Antibody edits against a Streptomyces acyl carrier protein

The most distinctive residue of this site is a helical phenylalanine, which the starting antibody surrounded with light-chain side chains. It belongs to a Streptomyces acyl carrier protein, and the binder is an Fv. All structures and binding effects here are model predictions, so experiments might show something different.

Target: MPAAEIEKVVVEEWCAILETPDHTPDDEFFALGGNSLMAVEFVAKVEQRLGFAFPFEALFVEGTLGSVIEACRSVGAEAS

Starting Fv: VH: EVQLQESGPSLVKPSQTLSLTCSVTGDSLTLQRWSWIRKFPGNKLEYMGYISKSGKTNYHPSLKSRISITRDTSKNQHYLQLSSVTTEDTATYYCANSLLDYWGEGTLVTVSA VL: DIVLTQSPATLSVTPGDSVSLSCRASQSIILALHWYQQKSHESPRLLIKYALLRESGIPSRFSGSGSGTDFTLSINSVETEDFGMYFCQQSRSFPYTFGGGTKLEIK

A model of the two together, with the target as the first chain:
Amino acid sequence: MPAAEIEKVVVEEWCAILETPDHTPDDEFFALGGNSLMAVEFVAKVEQRLGFAFPFEALFVEGTLGSVIEACRSVGAEAS
Amino acid sequence: EVQLQESGPSLVKPSQTLSLTCSVTGDSLTLQRWSWIRKFPGNKLEYMGYISKSGKTNYHPSLKSRISITRDTSKNQHYLQLSSVTTEDTATYYCANSLLDYWGEGTLVTVSA
Amino acid sequence: DIVLTQSPATLSVTPGDSVSLSCRASQSIILALHWYQQKSHESPRLLIKYALLRESGIPSRFSGSGSGTDFTLSINSVETEDFGMYFCQQSRSFPYTFGGGTKLEIK
């Protein structure tokens, strides 16, 4: 799966779950009002669209949009 | 719809190699990582290991010297080999996808003289 | 290895009762905890993933809660088809591990 498609999916679902059209790589999921339920729903939707296991720690430990995109690209490169 | 099916001998003698096949049909999106899990008598479940689509493996440390998980992508099959079996390896063996939301039917393997 | 301890080992209930099943982790797994049902002669069935999220097709009487080290599976108004084994499983750290299970049986 192309890296640009992975980023598109992550950004779309991130913005949808947080109800915002705006995003930067430094945005933090939990600082923007995300909670645990929203986080697992986001993870599940990304997994469904990308077809590979979501890198859980990228969201729950690092928590930035940039870290999530990079981790998903890394997993996607190994899965393809 | 993804379907997984285990096959192989149901009886294996001690010291031999247990060999099982997992055949996968349906949606290929669930083929990113293939897992083997076993359930012992008494309902204890053990995650044995996986092989990724790229061929990388990761094995439970207690099995690392005896286990081999391999694949044949042209046949959509994954294989479990467990060498030097004992009666303690008697279990129902399952294959599953990477998300563990699709499981095979399971196959009972008995290790007995 | 992360040890998952399930309690109680057995729950004897009448259909219509509401129950809670416990899973405790030996160290924090954040939300990387999943719940499975296994009935006799069947493969495990995923009920709840990531502690909180009910899998598609699972009845709404099943719900999950908890985070960190303490997790609960709740079944509101147990139905006869719910009797069987329930397992928790963690995916935070390899090797992935399962709890010892809780048997839900008719009283």

H: and L: mark heavy- and light-chain residues, numbered sequentially along each chain, and unprefixed residues belong to the target. The phenylalanine is F56. The light chain covered it, F60 and the helix carrying V40, while the heavy chain met the G51–A53 loop and E78. Each design was built on, and compared with, the best design so far.

The first design, L:L52R + L:L53Y, was predicted to diminish binding sharply. These CDR-L2 leucines had lain along a target helix, L:L52 against S36, L37 and V40, and L:L53 against V40 and E41. The variant could not be placed reliably. A charge and a bulky ring probably suited that largely nonpolar surface poorly, though either could have been responsible.

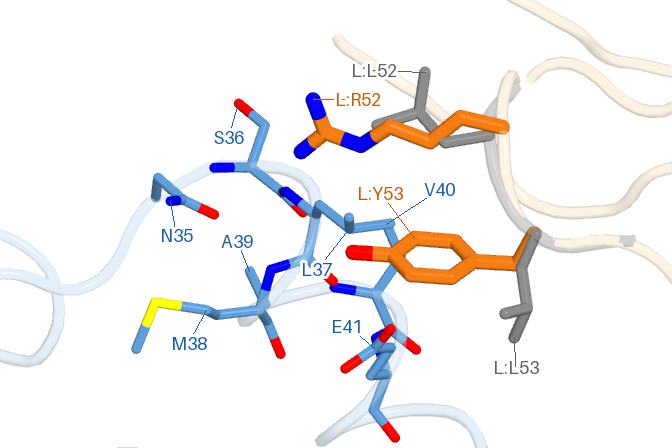
L:L52R + L:L53Y laid onto the earlier pose near S36, L37, V40 and E41, with old side chains gray, new ones orange and target residues blue. Throughout, dashed lines are the polar contacts of just the one model drawn; some don't hold up in repeat predictions, and the text doesn't count them.

H:L99M + L:Y50R ranked far worse. H:L99 in CDR-H3 had rested on A53, while L:Y50 in CDR-L2 had covered V40, V43 and F56 and hydrogen-bonded to E47. No dependable pose emerged. Arginine could in principle pair with E47, but it would also bring charge among hydrophobic residues, making it the likelier culprit.

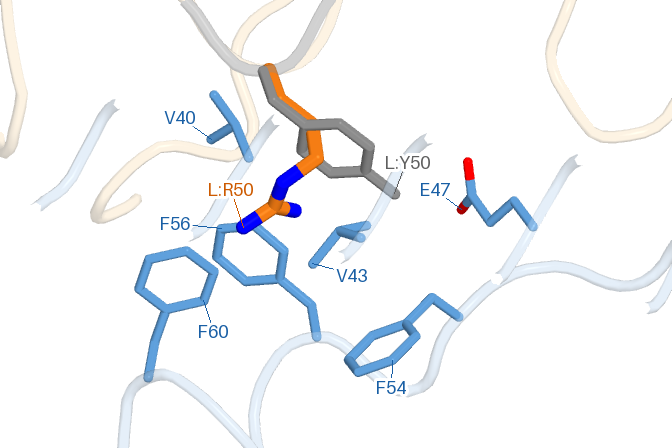
L:Y50R overlaid on the earlier pose, with V40, V43, E47 and F56.

L:L52Y alone was predicted to be highly damaging. The leucine's fit against S36, L37 and V40 gave way to an uncertain binding mode. Tyrosine is longer, flatter and polar at its tip, so I would infer that this spot needs a particular shape as well as nonpolar surface.

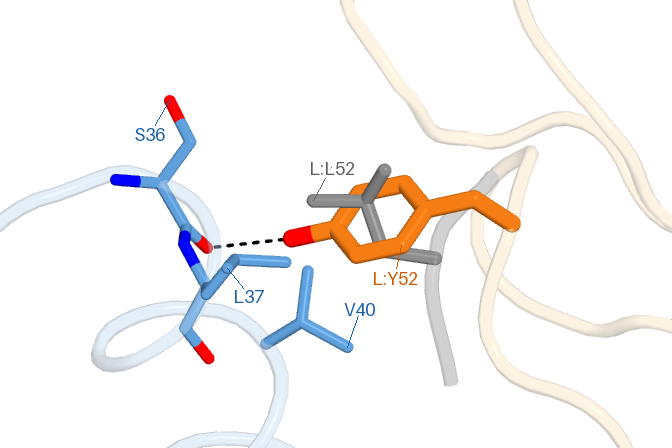
L:L52Y beside S36, L37 and V40.

For L:L53A + L:R92S, the predicted effect was strongly negative. Alanine removed most of the side chain that had touched V40 and E41, and serine in CDR-L3 could not replace the arginine's salt bridge to E57. With two contacts cut back and no trustworthy pose, the cost could not be divided between them.

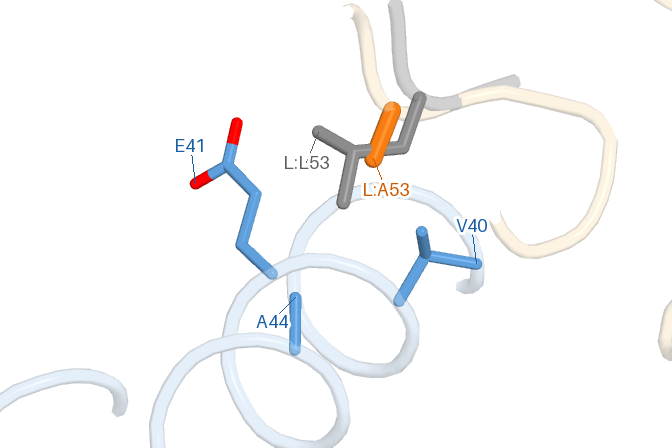
L:L53A with V40, E41 and A44.

L:I30T + L:L31V underperformed badly in silico. Both original CDR-L1 residues had leaned on F56 and F60, and L:L31 also reached S36. The new complex was too uncertain to read, but both replacements are shorter and threonine adds a hydroxyl, which plausibly left the two rings less well covered.

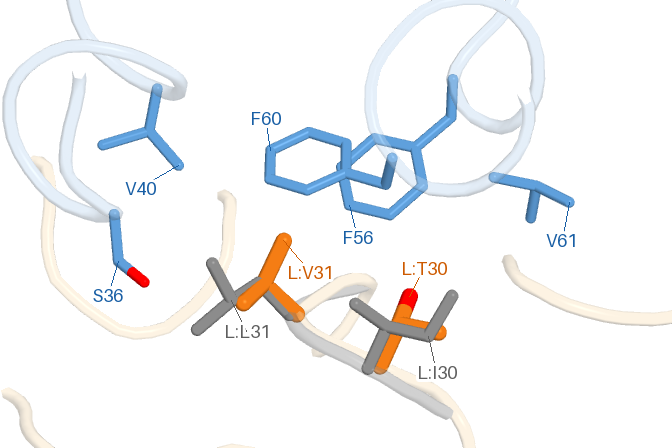
L:I30T + L:L31V superimposed on the earlier pose near S36, F56 and F60.

Next came L:I29Y + L:Y50I, which ranked much worse and had no clear placement. L:I29 had only grazed F56, and this CDR-L1 position usually helps support the loop, which a large ring might disturb. At L:50, isoleucine kept hydrophobic character but gave up the aromatic face and the hydroxyl that could bond to E47.

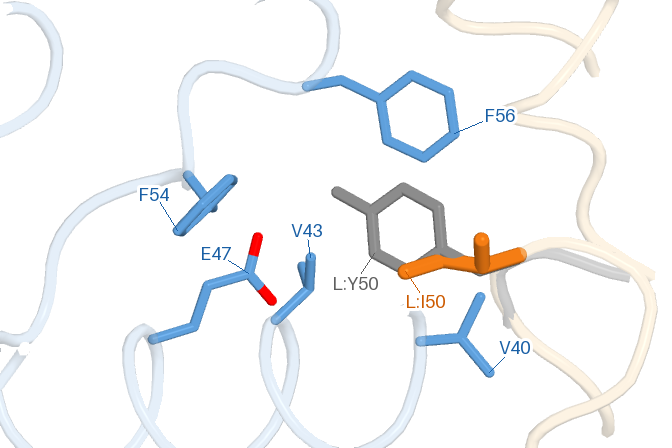
L:Y50I on the earlier pose, among V40, V43, E47 and F56.

L:Y50L by itself was predicted to diminish binding greatly, and again the pose was unreliable. This isolated the tyrosine. Leucine should be chemically at home beside V40, V43 and F56, so the loss suggests that the ring's shape, the hydrogen bond to E47, or both were needed.

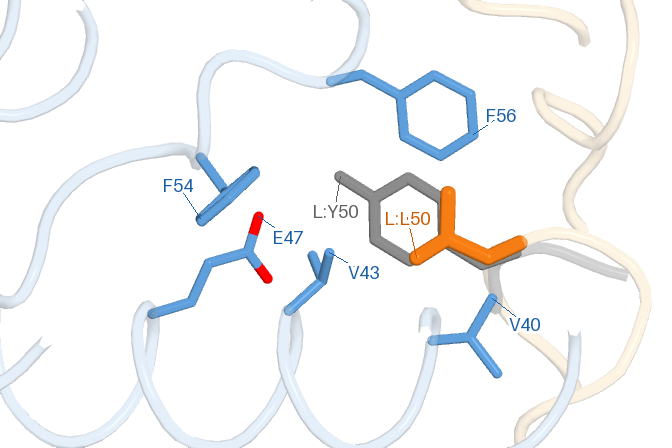
L:Y50L mapped onto the earlier pose beside V40, V43, E47 and F56.

H:Q32M + H:K53M was predicted to be tolerated, with essentially no change, and was not kept. In CDR-H1, glutamine had sat against G51 and F52, whereas methionine only brushed G51. In CDR-H2, lysine and methionine alike made marginal contact with A79. The flexible nonpolar chains apparently found little to grip.

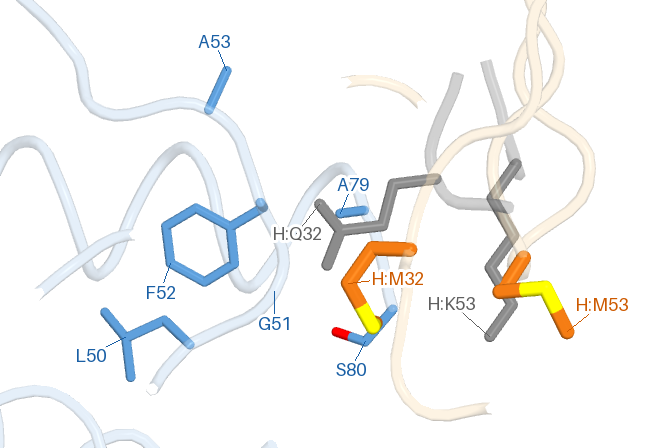
H:Q32M + H:K53M near G51, F52 and A79.

With L:I30V + L:R92L, the predicted effect was negative. Valine trimmed a carbon from the side chain touching F56 and F60, and leucine removed the charge paired with E57. The resulting pose was too doubtful to show what either new residue did.

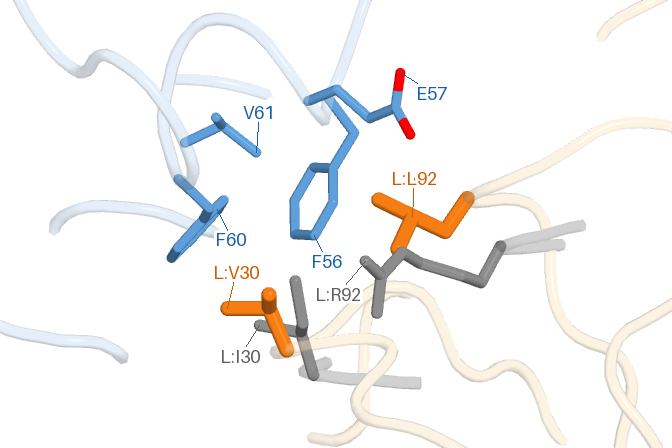
L:I30V + L:R92L with F56, E57 and F60.

H:L99W ranked worse. Leucine had touched A53, while tryptophan lay across E47, G51 and F52 instead. That broader contact does not explain the drop, although the large indole may have fitted awkwardly beside the loop.

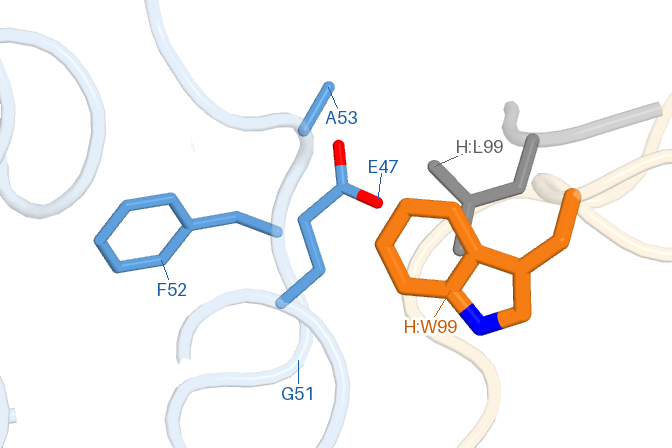
H:L99W next to E47, G51, F52 and A53.

L:Y50P was predicted to be severely damaging, leaving no credible pose. Proline offers neither an aromatic face for V40, V43 and F56 nor a hydrogen-bond donor for E47, and it constrains the backbone too. This agreed with the leucine result.

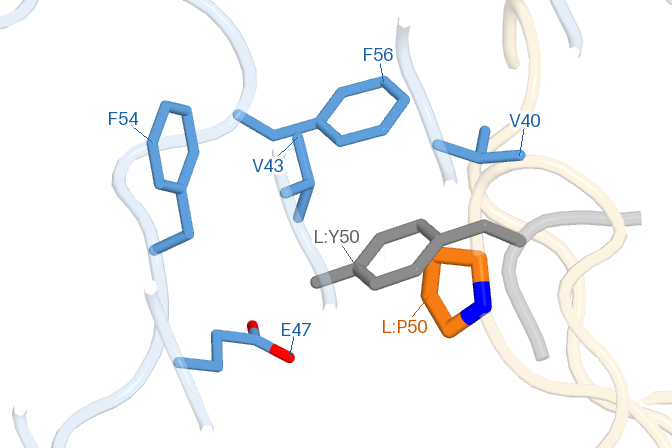
L:Y50P set onto the earlier pose near V40, V43, E47 and F56.

H:Q32L + L:R92L outperformed the starting Fv in silico and became the best design so far. H:L32 kept the contacts with G51 and F52, now through a nonpolar side chain. L:L92 traded the salt bridge for packing against F56 and E57, and H:K56 picked up packing on E78. Covering hydrophobic surface may have been worth more than an exposed ion pair, though neither edit was tested alone. Since L:R92L also appeared in the weaker pairing with L:I30V, the valine looks the likelier problem there.

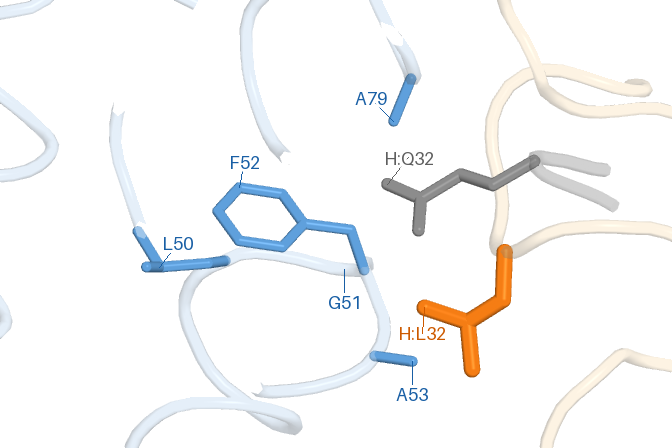
H:Q32L beside G51 and F52.

H:K53Y + L:A32N ranked far worse than that new best. H:K53 had by then formed a backbone-to-backbone hydrogen bond with A79 and rested against S80, while L:A32 in CDR-L1 sat directly on F56. The variant had no settled position. Pressing a larger, polar asparagine against that ring is a plausible cause, but the tyrosine could also have disturbed the target's C-terminal end.

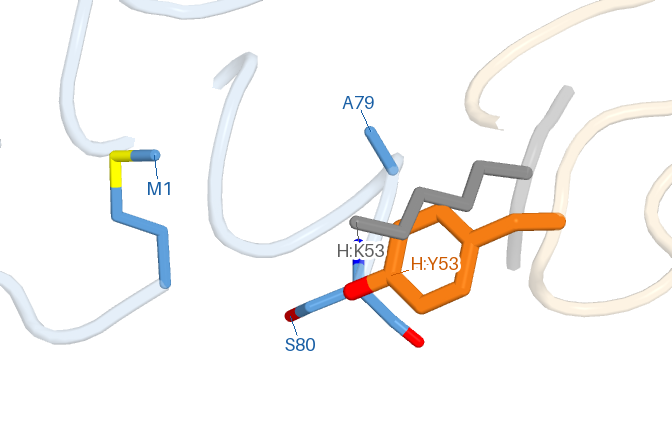
H:K53Y with M1, A79 and S80.

H:L99F + L:K49R was predicted to boost binding, and both edits were carried forward. H:F99 lay against E47 and F52, where leucine had touched A53. Framework position L:49 only skimmed A44 with either side chain, and L:L92 lost its contact with E57. The contacts point toward the phenylalanine, perhaps an easier fit than the bulkier tryptophan. However, it was never isolated, and tryptophan had been tried on a different background.

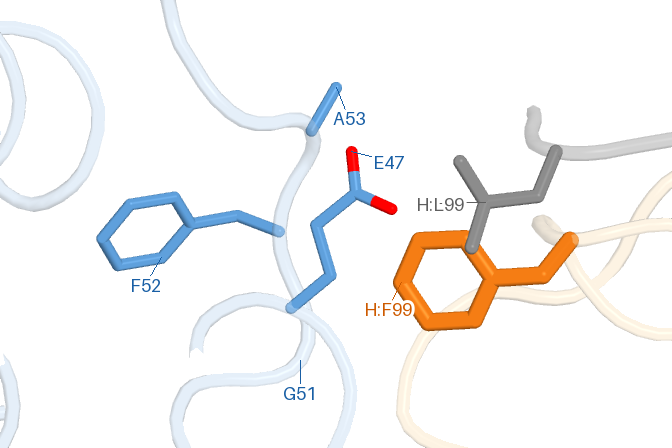
H:L99F among E47, G51, F52 and A53.

H:S52W was predicted to be advantageous and joined the best design so far. The CDR-H2 serine had made no lasting contact with the target, whereas tryptophan reached F52 and A79. Packing of H:L32 on F52 and of L:L92 on E57 also reappeared. The indole probably filled empty space beside nonpolar target surface, and as a lone edit it can take the credit.

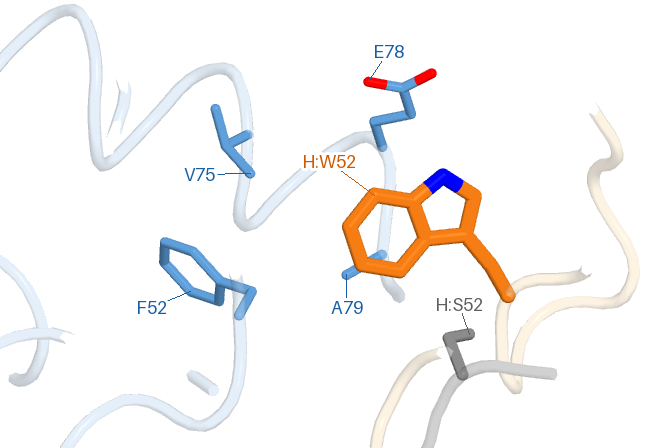
H:S52W with F52, V75, E78 and A79.

H:L31G + H:W34L underperformed in silico. The light touch of H:L31 on G51 disappeared, and H:34 had no persistent target contact as either residue. Interface contacts therefore explain little, but a tryptophan here commonly packs inside the domain and may have been supporting CDR-H1.

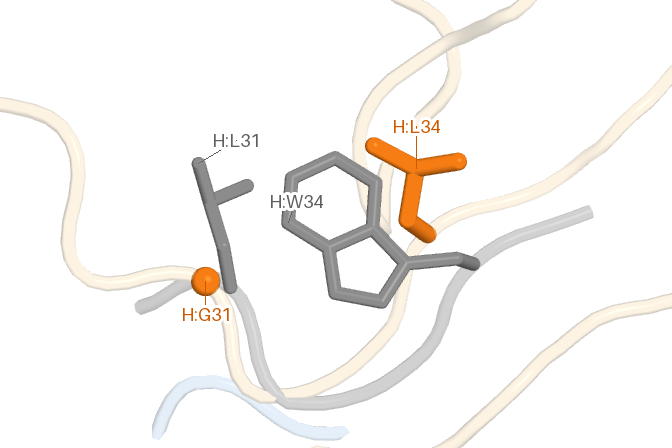
H:L31G + H:W34L, with no target residue near enough to draw.

H:L31G alone ranked about level with the best design so far and was not adopted. The glancing contact with G51 was lost again, while H:F99 gained one with A53. The leucine thus seemed dispensable, which points to H:W34L, alone or in combination, as the source of the previous drop.

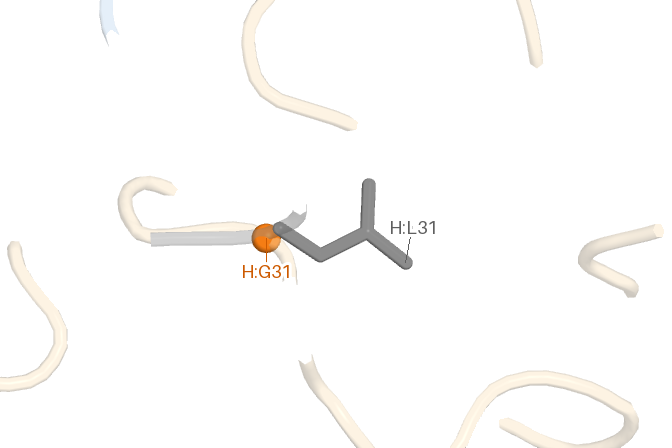
H:L31G, with no target residue in drawing range.

For L:L52G, the predicted effect was heavily negative. Glycine kept none of the leucine's packing on S36, L37 and V40. New contacts elsewhere, H:W52 on V75 and a backbone hydrogen bond from H:S54 to A79, did not compensate. With tyrosine also faring poorly, this position seems to need a medium-sized aliphatic side chain.

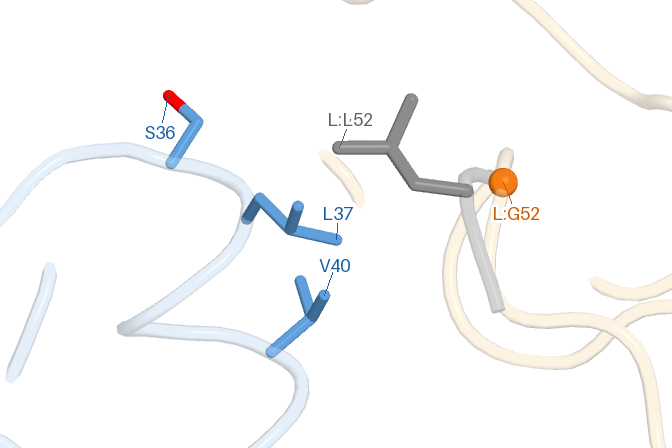
L:L52G beside S36, L37 and V40.

The best design overall carried H:Q32L + H:S52W + H:L99F + L:K49R + L:R92L. It ranked far better than the start, although its predicted interface was only moderately confident.

Final Fv: VH: EVQLQESGPSLVKPSQTLSLTCSVTGDSLTLLRWSWIRKFPGNKLEYMGYIWKSGKTNYHPSLKSRISITRDTSKNQHYLQLSSVTTEDTATYYCANSFLDYWGEGTLVTVSA VL: DIVLTQSPATLSVTPGDSVSLSCRASQSIILALHWYQQKSHESPRLLIRYALLRESGIPSRFSGSGSGTDFTLSINSVETEDFGMYFCQQSLSFPYTFGGGTKLEIK

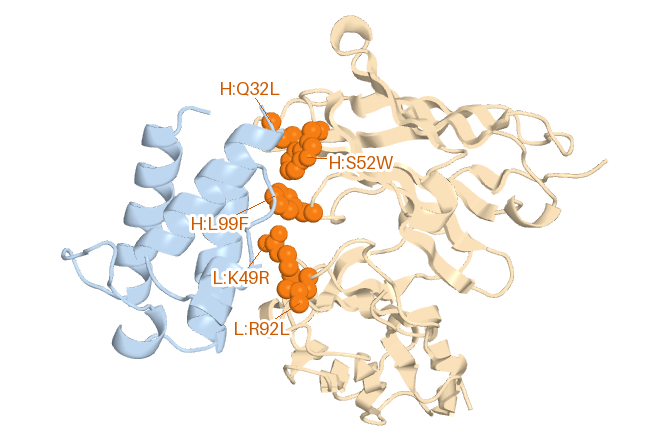
The final complex, with the target pale blue, the binder pale orange and side chains changed from the start as orange spheres.

For this target, the predictions favored keeping the light chain's hydrophobic core. The clearest preferences were tyrosine at L:50, covering V40, V43 and F56 while hydrogen-bonding to E47, and leucine at L:52 against S36, L37 and V40. Evidence from paired edits also favored aliphatic L:I30 and L:L31 on F56 and F60, a small L:A32, and L:L53 on V40 and E41. Leucine could serve at L:92, so the E57 salt bridge appeared optional.

The room for predicted gains lay mainly around target F52, with tryptophan at H:52 and, less certainly, leucine at H:32 and phenylalanine at H:99. The predictions argued against replacing L:Y50, making L:L52 much larger or smaller, shortening or adding polarity to the CDR-L1 residues facing F56, putting tryptophan at H:99, and probably removing H:W34.